Mutating an antibody Fv against a Spirochaetota cell division protein

A tyrosine, exposed among the largely charged side chains of a row of β-strands, was the most distinctive residue of the site studied here. The target that carried it was a cell division protein from Spirochaetota, possibly a single domain of it, and the binder was an antibody Fv. All structures and binding effects described here were computed, and none was measured.

Target sequence: MSNYFIEDKDKINTVLETETELEGELFFKTSLKIKGKFRGTIRTQGLLYVEKDAEVEADIIAKDLVISGIVKGNVLTTNKIEIEATGKLYGDIKTYKLKIADGVFFDGNCEMLSQDELEKLIQTENLKPNP

Starting Fv: VH: QVQLVQSGAEVKKPGASVKVSCKASGYTFTFYSMSWVRQAPGQGLEWMGVINILLDIKYAQKLQGRVTMTTDTSTSTAYMELRSLRSDDTAVYYCARGTSYPMDVWGQGTTVTVSS VL: DIQMTQSPSSLSASVGDRVTITCRASEDIYDFLSWYQQKPGKAPKLLIYAADKLQTGVPSRFSGSGSGTDFTLTISSLQPEDFATYYCQQYNRGYTFGQGTKLEIK

Here is the predicted structure of the unmutated complex.
């Protein structure tokens, strides 16, 4: 995977390694890379990177999402989604910018929105777990 | 303990409306979708619609125009309103939580009886 | 809408029997298929998701198989508590239940 466009605020701070299998609710203020299997929901204020061979069965809200593995669920990104050549997405997308490589599998609807519209959707969603 | 608790049974006349509530506890309400499913006496399960975590709402085509699903995140409560009731709307109405996938937690059901 | 057809509509079996219930989708739904168990007067209970994955807390005598359009629920050794109605459900495009299979004690 070559992702050369990473800002300091979007640095990967957490990696779920290949042998990891988790189920639940994930909320991150920073960026996350998944190499293993996850089922549930994911919300991050940063970059979510789904590696090749990863399997994510989740609804996702992120700033940026890069898919090289399998995602089954609906996705909202406030900035962009990029689906790499090995990526597969089963579900609907709401995003500001969409980048799809050749060879991608995508089965779902895509709605392109302004960043203001996306931020308003995030504000009507409670992104924080209850204390 | 993850729990969905629904409002009590209702008896309605044809042409009226019913609004069923579903109060969630034991999980982060906004992290999951909520579906509504009904079951007429002696019949199978019929999916009615879903409101997902992106606030997209999909209704079963059969019910489009007569059903409204909403949530109140401050009380962790989902609502389903069915308008212009007919006798064949007599059923037990369930709320059910899920992600984009299966309905893993169900409410106890709310019996709605529509009779003249 | 995607239609789901279960077979059989009902069957009778004895404790200890191996039971198989099938479900057919009107179009390709990949592995987006769930199985539910419902006892009279109770809400349904999720058994199987993603065609073959066992929900937490469900006994291992339950198993699922299939992909595409043809799916099977198997109970390897029927127990007294397994007499119920079983539903399949697709979740590829919207959600559609099969009509149900009633499993009765013989």

Residues are numbered sequentially along each chain, rather than by an antibody convention. The tyrosine, target Tyr90, lay against light-chain CDR-L1. Each mutant was made from the current lead, initially the starting Fv, and compared with it.

(1) The first mutant combined heavy-chain T30I + light-chain F32R. Thr30 had made a backbone hydrogen bond to target Arg43, and Phe32 had rested against target Lys72 and Tyr90. The pair was predicted to weaken affinity and was dropped. Ile30 only grazed the target, while Arg32 kept Tyr90 but left Lys72, and light-chain Arg93 lost its salt bridge to target Asp107. A positive charge beside a lysine may have been unfavorable, although the mutations were not tested separately.

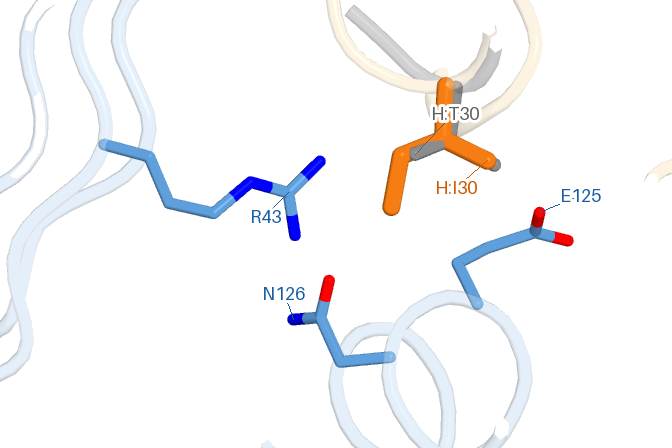
Heavy-chain T30I near target Arg43, Glu125 and Asn126, with the old side chain in gray, the new one in orange and target residues in blue. Only one of the repeated predictions is pictured each time, with dashes for its possible hydrogen bonds; the text counts only contacts that most of the models share.

(2) In heavy-chain D56W + light-chain Y30M, Asp56 had formed a salt bridge with target Lys94, and Tyr30 had touched target Tyr90 and Phe105 while hydrogen bonding to Asp107. This mutant likely ranked below the current lead as a binder. Trp56 lay against target Asn74, Asp92 and Lys94, but Met30 retained only Tyr90. The salt bridge from light-chain Lys53 to target Glu57 also disappeared. Methionine has neither a ring nor a hydroxyl, which could explain part of the decline.

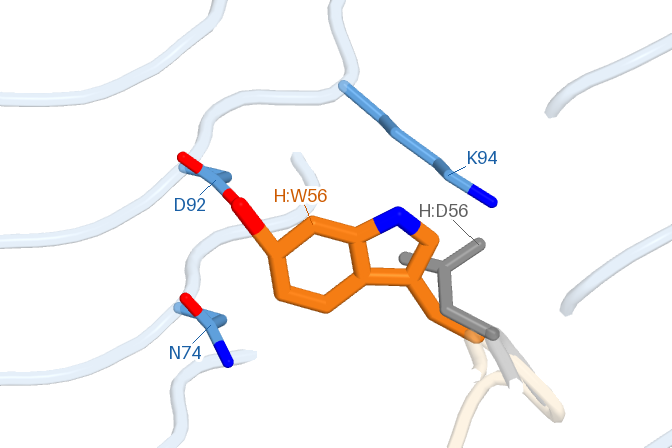
Heavy-chain D56W beside target Asn74, Asp92 and Lys94.

(3) Heavy-chain F31Q + light-chain Y49W changed two aromatic residues. Phe31 had covered target Glu25, Thr41 and Arg43, and the framework residue Tyr49 had leaned on target Arg39. The combination appeared, in the model, to impair binding severely. Gln31 hydrogen bonded to Thr41 and kept Arg43 but no longer covered Glu25. Trp49 extended to target Glu57, which lost its salt bridge to light-chain Lys53. Reduced nonpolar cover and crowding of that ion pair were both plausible causes.

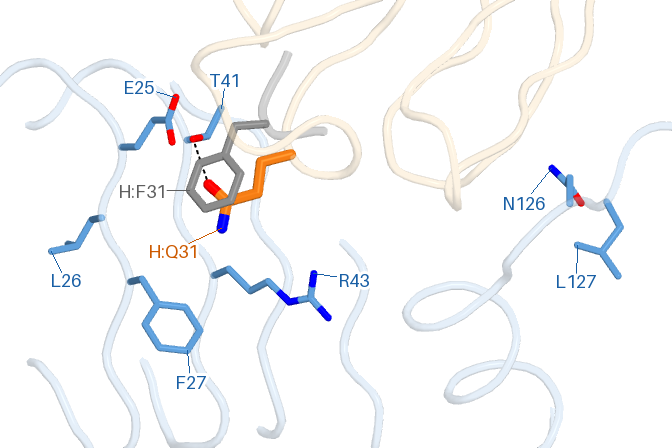
Heavy-chain F31Q with target Glu25, Thr41, Arg43 and their neighbors.

(4) Heavy-chain D56P replaced, on its own, the CDR-H2 aspartate that paired with target Lys94. The predicted interaction was essentially undisturbed, and the current lead was kept. Pro56 made no lasting contact, and heavy-chain Lys58 lost its salt bridge to target Asp92, while heavy-chain Leu55 settled against that residue. These ion pairs probably contributed little, as is common where water competes for the charges. Loss of Asp56 was therefore unlikely to have been the whole explanation for mutant 2.

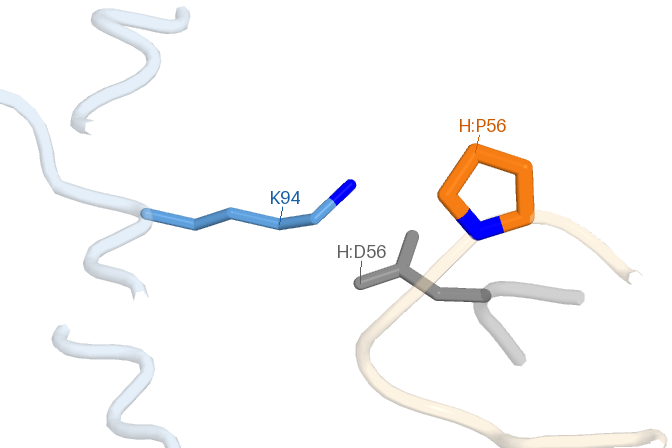
Heavy-chain D56P opposite target Lys94.

(5) Light-chain K53H + R93E altered the salt-bridge partners of target Glu57 and Asp107, respectively. The mutant was predicted to bind less strongly than the current lead. Neither new side chain held a steady contact. Histidine is shorter than lysine and mostly uncharged, and glutamate would be repelled by an aspartate, so at least one of these acidic target residues seemed to need a positive partner.

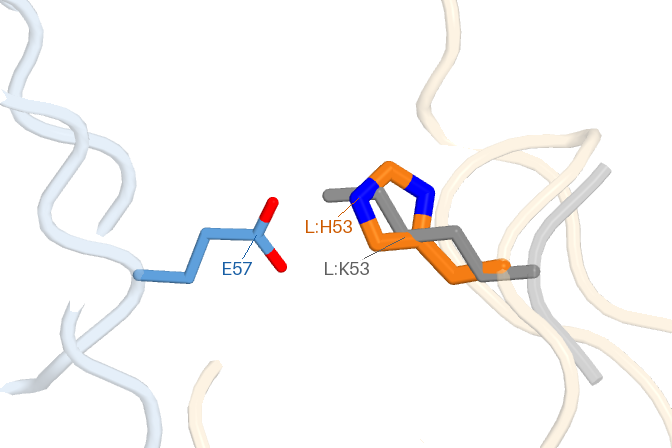
Light-chain K53H opposite target Glu57.

(6) Heavy-chain L55F + light-chain N92Y placed rings at two little-used positions. Leu55 had only brushed target Thr124, and Asn92 had made no stable contact. The Fv bearing them was expected to adhere better and became the current lead. Phe55 lay on target Asn74, Val75 and Lys94, while Tyr92 packed against target Asp107 and hydrogen bonded to it. The pose also shifted: heavy-chain Leu54 gained a backbone hydrogen bond to Lys94, and heavy-chain Asp56 lost its salt bridge there. The larger side chains probably filled vacant space, but their separate shares were unknown.

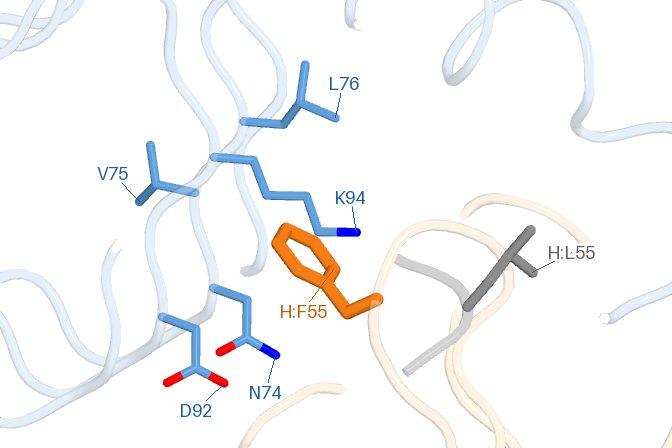
Heavy-chain L55F near target Asn74, Val75 and Lys94, with the old binder laid onto the new pose.

(7) Heavy-chain S100A + Y101F removed two hydroxyl groups from CDR-H3. Ser100 had hydrogen bonded to target Asp59 and the backbone of Asn74, and Tyr101 had rested on target Arg39 and Gly40. Computed affinity stayed about as it was, and the pair was not adopted. Ala100 met target Glu57 and Ala58, Phe101 moved to target Lys72 and Gly73, and heavy-chain Thr99 gained a hydrogen bond to Arg39. The new contacts apparently offset those lost.

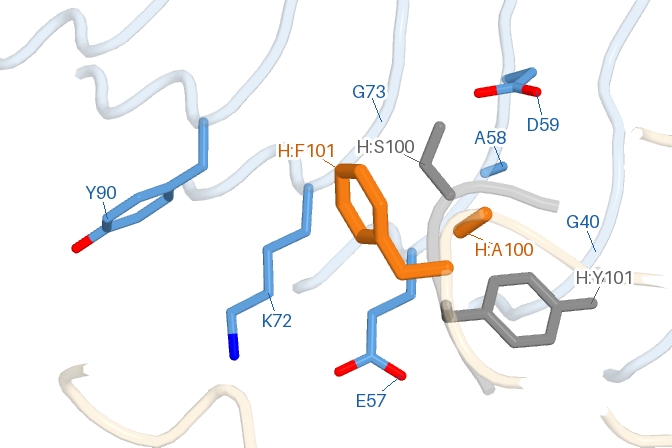
Heavy-chain S100A + Y101F among target Glu57, Ala58, Asp59, Lys72 and Gly73.

(8) Light-chain Y30R + Y92N replaced the tyrosine touching target Tyr90 and returned position 92, then hydrogen bonded to target Asp107, to asparagine. The mutant likely ranked below the current lead in binding. Arg30 kept Tyr90 and formed a salt bridge with Asp107, but light-chain Arg93 lost its own bridge to that residue, and Asn92 again held nothing. One arginine seemed merely to have displaced another, leaving the loss of the Tyr92 contacts uncompensated.

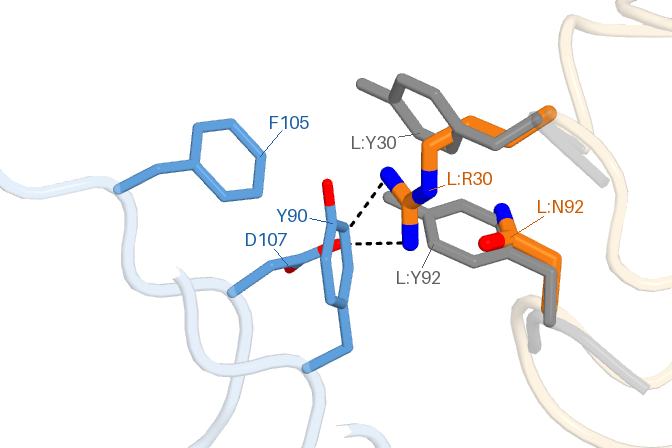
Light-chain Y30R + Y92N with target Tyr90, Phe105 and Asp107.

(9) Heavy-chain Y101F was next made alone, at the ring that lay on target Arg39 and Gly40. It appeared to have no appreciable effect on modelled binding and was not retained. Phe101 stayed on Arg39 and also touched target Glu57. The tyrosine hydroxyl, which had no target partner in this lead, was evidently dispensable.

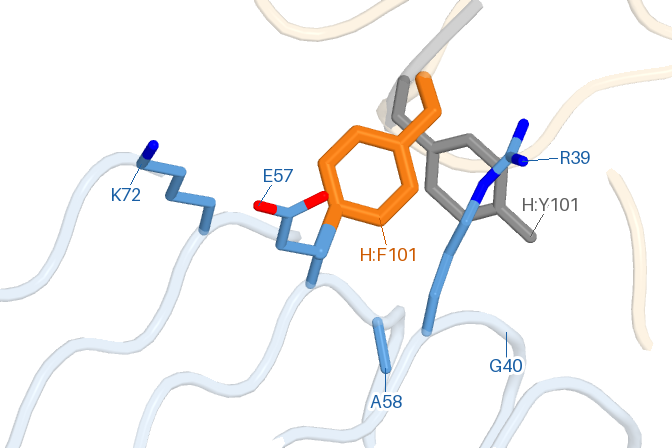
Heavy-chain Y101F near target Arg39, Gly40 and Glu57.

(10) Light-chain Y30H + Y92W exchanged the rings that touched target Tyr90 and Asp107, respectively. The computed interaction was largely unchanged, and the current lead stood. His30 kept Tyr90 and hydrogen bonded to Asp107, while Trp92 packed against both. This patch seemed to accept different aromatic residues, perhaps provided that one could still donate a hydrogen bond to the aspartate.

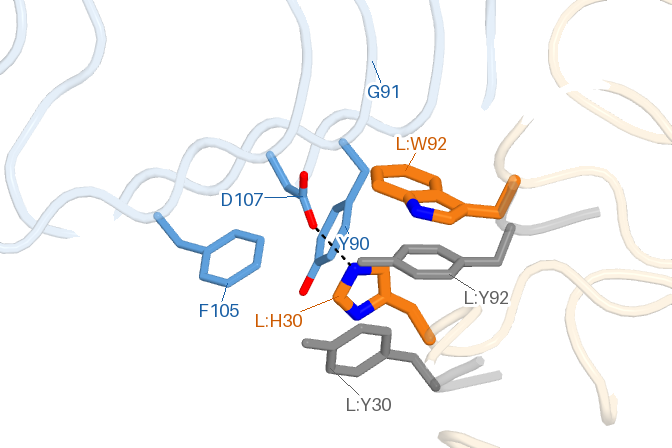
Light-chain Y30H + Y92W around target Tyr90, Phe105 and Asp107.

(11) In heavy-chain I53N + light-chain Y30M, Ile53 had touched Glu125 in the target's helical region, and Tyr30 had touched target Tyr90. The mutant was predicted to bind less strongly than the current lead. Asn53 kept no regular contact, although Met30 still reached Tyr90. Light-chain Lys53 lost target Glu57 and came close to the like charge of target Lys37. Y30M had now accompanied two declines, but each time with a second mutation that could have been responsible.

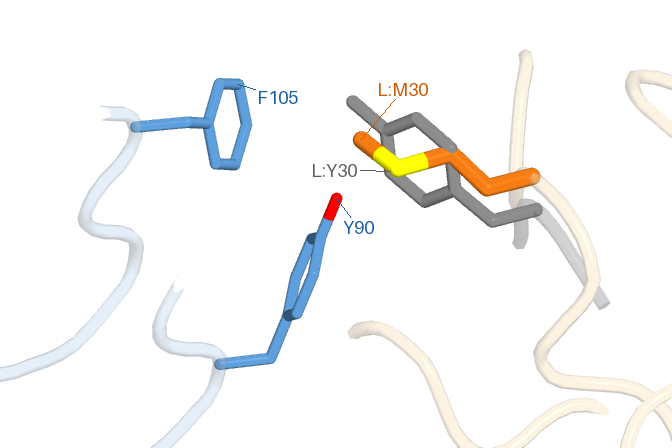
Light-chain Y30M beside target Tyr90 and Phe105.

(12) Heavy-chain S100A + light-chain F32Y removed one hydroxyl and added another. Ser100 had hydrogen bonded to target Asp59 and Asn74, and Phe32 had lain on target Lys72 and Tyr90. This Fv was expected to hold the target less well than the current lead. Ala100 again met target Glu57 and Ala58, and Tyr32 kept the same partners as phenylalanine. Since S100A had been tolerated in mutant 7, some suspicion fell on F32Y, but the contacts offered no clear explanation.

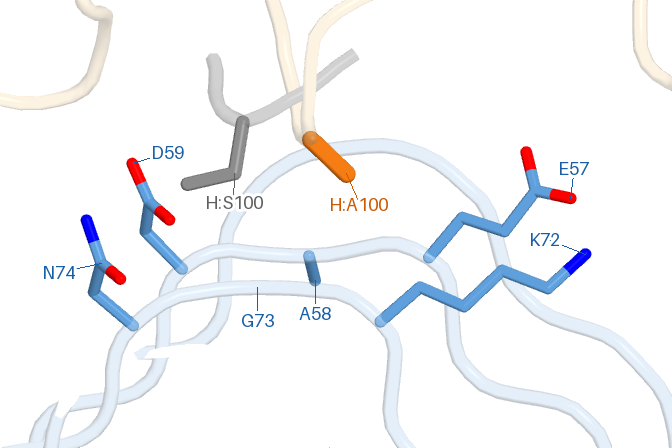
Heavy-chain S100A among target Glu57, Ala58, Asp59 and Asn74.

(13) Heavy-chain L54Y enlarged a CDR-H2 residue that touched target Ile61 and Leu121 and made a backbone hydrogen bond to Lys94. It improved predicted affinity and was carried forward. Tyr54 preserved those contacts and added target Leu76 and Ile122, while heavy-chain Asp56 regained its salt bridge to Lys94. The gain belonged to this mutation alone, most likely because the ring better filled a hydrophobic patch formed by strand and helix residues.

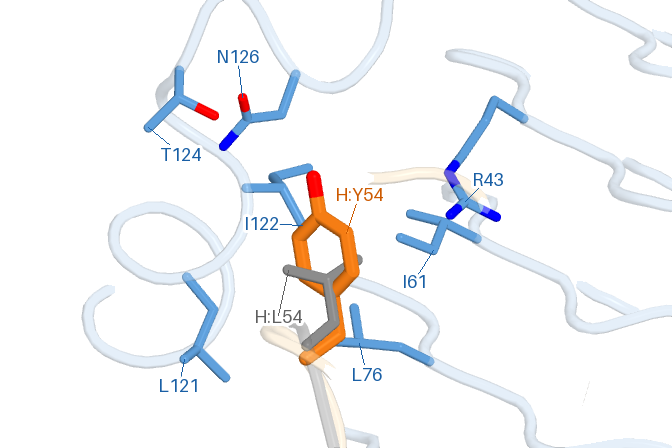
Heavy-chain L54Y against target Ile61, Leu76, Leu121 and Ile122.

(14) Heavy-chain T28S + T99N exchanged two threonines for other polar residues. Thr28 had hydrogen bonded to target Glu25 and the backbone of Asn130, whereas Thr99 had barely reached target Gly40, Thr41 and Asp59. The mutant likely ranked alongside the current lead as a binder and was set aside. Ser28 preserved the hydrogen bonds, and Asn99 remained almost out of contact. The methyl group at position 28 thus seemed to matter little.

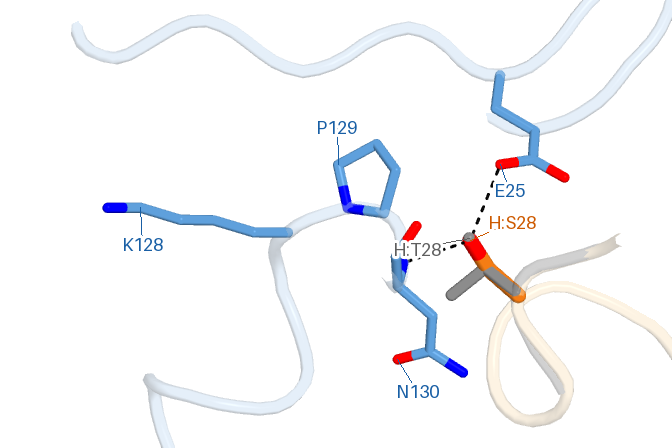
Heavy-chain T28S with target Glu25, Pro129 and Asn130.

(15) Heavy-chain F31M + T99I introduced two aliphatic side chains. Phe31 had spread over target Glu25, Thr41, Arg43 and the segment from Leu127 to Pro129, while Thr99 still only skimmed the surface. The pair appeared to improve modelled binding and gave the new lead. Met31 kept Thr41 and Arg43 and reached target Phe27 and Ile61, and Ile99 settled on target Arg39 and Gly40. Nonpolar packing probably helped at one or both positions, where the polar Gln31 and Asn99 had accompanied no gain.

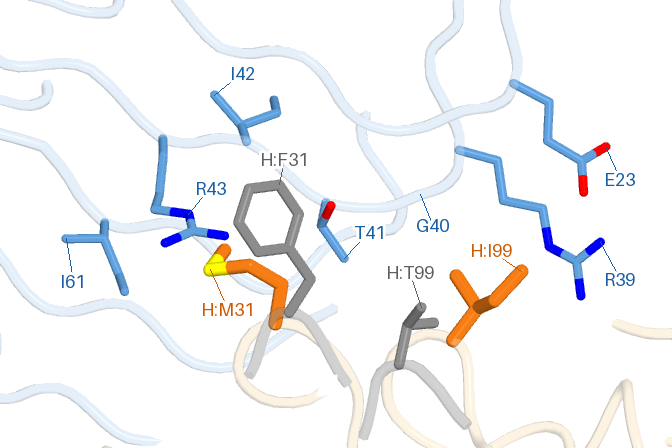
Heavy-chain F31M + T99I with target Arg39, Gly40, Thr41, Arg43 and Ile61.

(16) Heavy-chain Y54G + light-chain F32Y changed the ring on target Ile61, Leu76, Leu121 and Ile122, together with the ring on target Lys72 and Tyr90. The predicted interaction was severely undermined. No reliable pose was obtained, so new contacts could not be assigned. Glycine would leave the hydrophobic patch uncovered and loosen the loop, making it the likelier cause, although F32Y may have contributed.

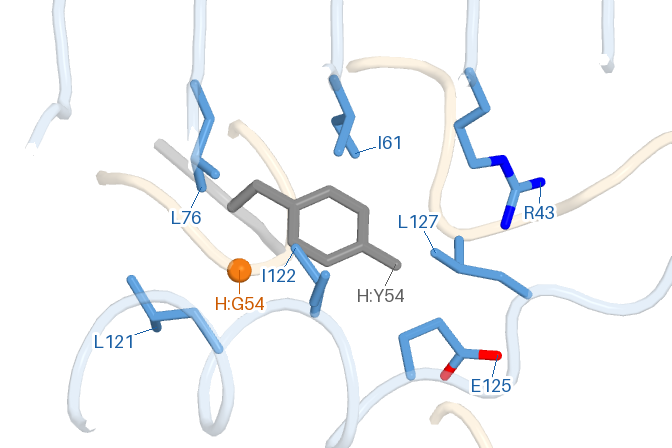
Heavy-chain Y54G near target Ile61, Leu76, Leu121 and Ile122, with the mutant laid onto the earlier design's pose.

(17) Heavy-chain S100A + Y101F was tried again, on a lead in which Ser100 hydrogen bonded to target Asp59 and Tyr101 to target Asn74. The mutant was predicted to bind more strongly and became the current lead. Ala100 packed on target Ala58 and Phe101 on Gly73, and heavy-chain Asp104 no longer lay close to the like charge of target Glu23. The same pair had been neutral in mutant 7. The intervening mutations, perhaps the adjacent Ile99, may have positioned CDR-H3 so that nonpolar contact outweighed the hydrogen bonds.

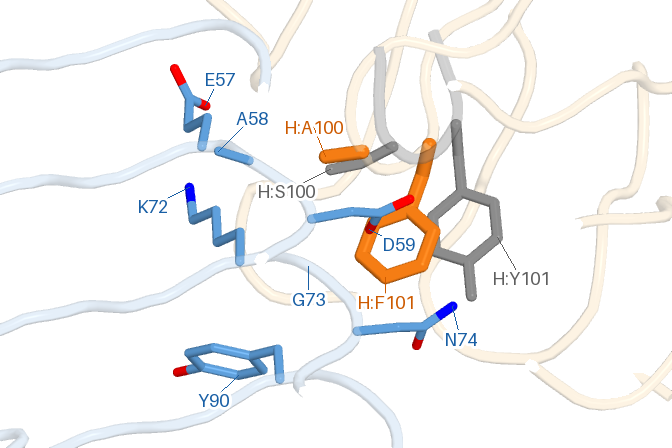
Heavy-chain S100A + Y101F among target Ala58, Asp59, Gly73 and Asn74.

Mutant 17 was the best design overall. It carried heavy-chain F31M + L54Y + L55F + T99I + S100A + Y101F and light-chain N92Y. It was predicted to bind far better than the starting Fv, and its interface was modelled with confidence.

Final Fv: VH: QVQLVQSGAEVKKPGASVKVSCKASGYTFTMYSMSWVRQAPGQGLEWMGVINIYFDIKYAQKLQGRVTMTTDTSTSTAYMELRSLRSDDTAVYYCARGIAFPMDVWGQGTTVTVSS VL: DIQMTQSPSSLSASVGDRVTITCRASEDIYDFLSWYQQKPGKAPKLLIYAADKLQTGVPSRFSGSGSGTDFTLTISSLQPEDFATYYCQQYYRGYTFGQGTKLEIK

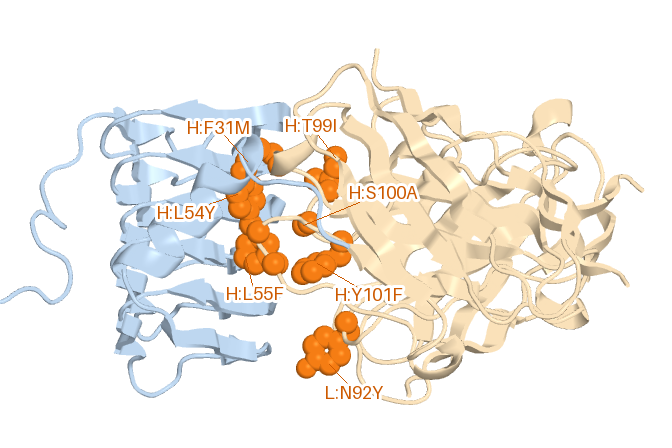
The final complex, with the target in pale blue, the binder in pale orange and side chains that differ from the start as orange spheres.

For this target, the predictions most clearly favored a large aromatic residue at heavy-chain position 54, covering target Ile61, Leu76, Leu121 and Ile122. They also favored, though only in combinations, nonpolar heavy-chain residues along the strands: methionine at 31, phenylalanine at 55, and isoleucine, alanine and phenylalanine at 99 to 101. A hydroxyl-bearing residue at heavy-chain 28 suited target Glu25, whereas the salt bridge from heavy-chain 56 seemed optional.

Around target Tyr90 and Asp107, the predictions favored rings at light-chain positions 30 and 92, with a hydrogen-bond donor between them, and phenylalanine at 32. They favored keeping light-chain Lys53 and Arg93 opposite target Glu57 and Asp107, since every mutant seen to lose either bridge ranked lower. The changes to avoid, all judged from double mutants, were glycine at heavy-chain 54, heavy-chain F31Q with light-chain Y49W, arginine or tyrosine at light-chain 32, and nonaromatic residues at light-chain 30.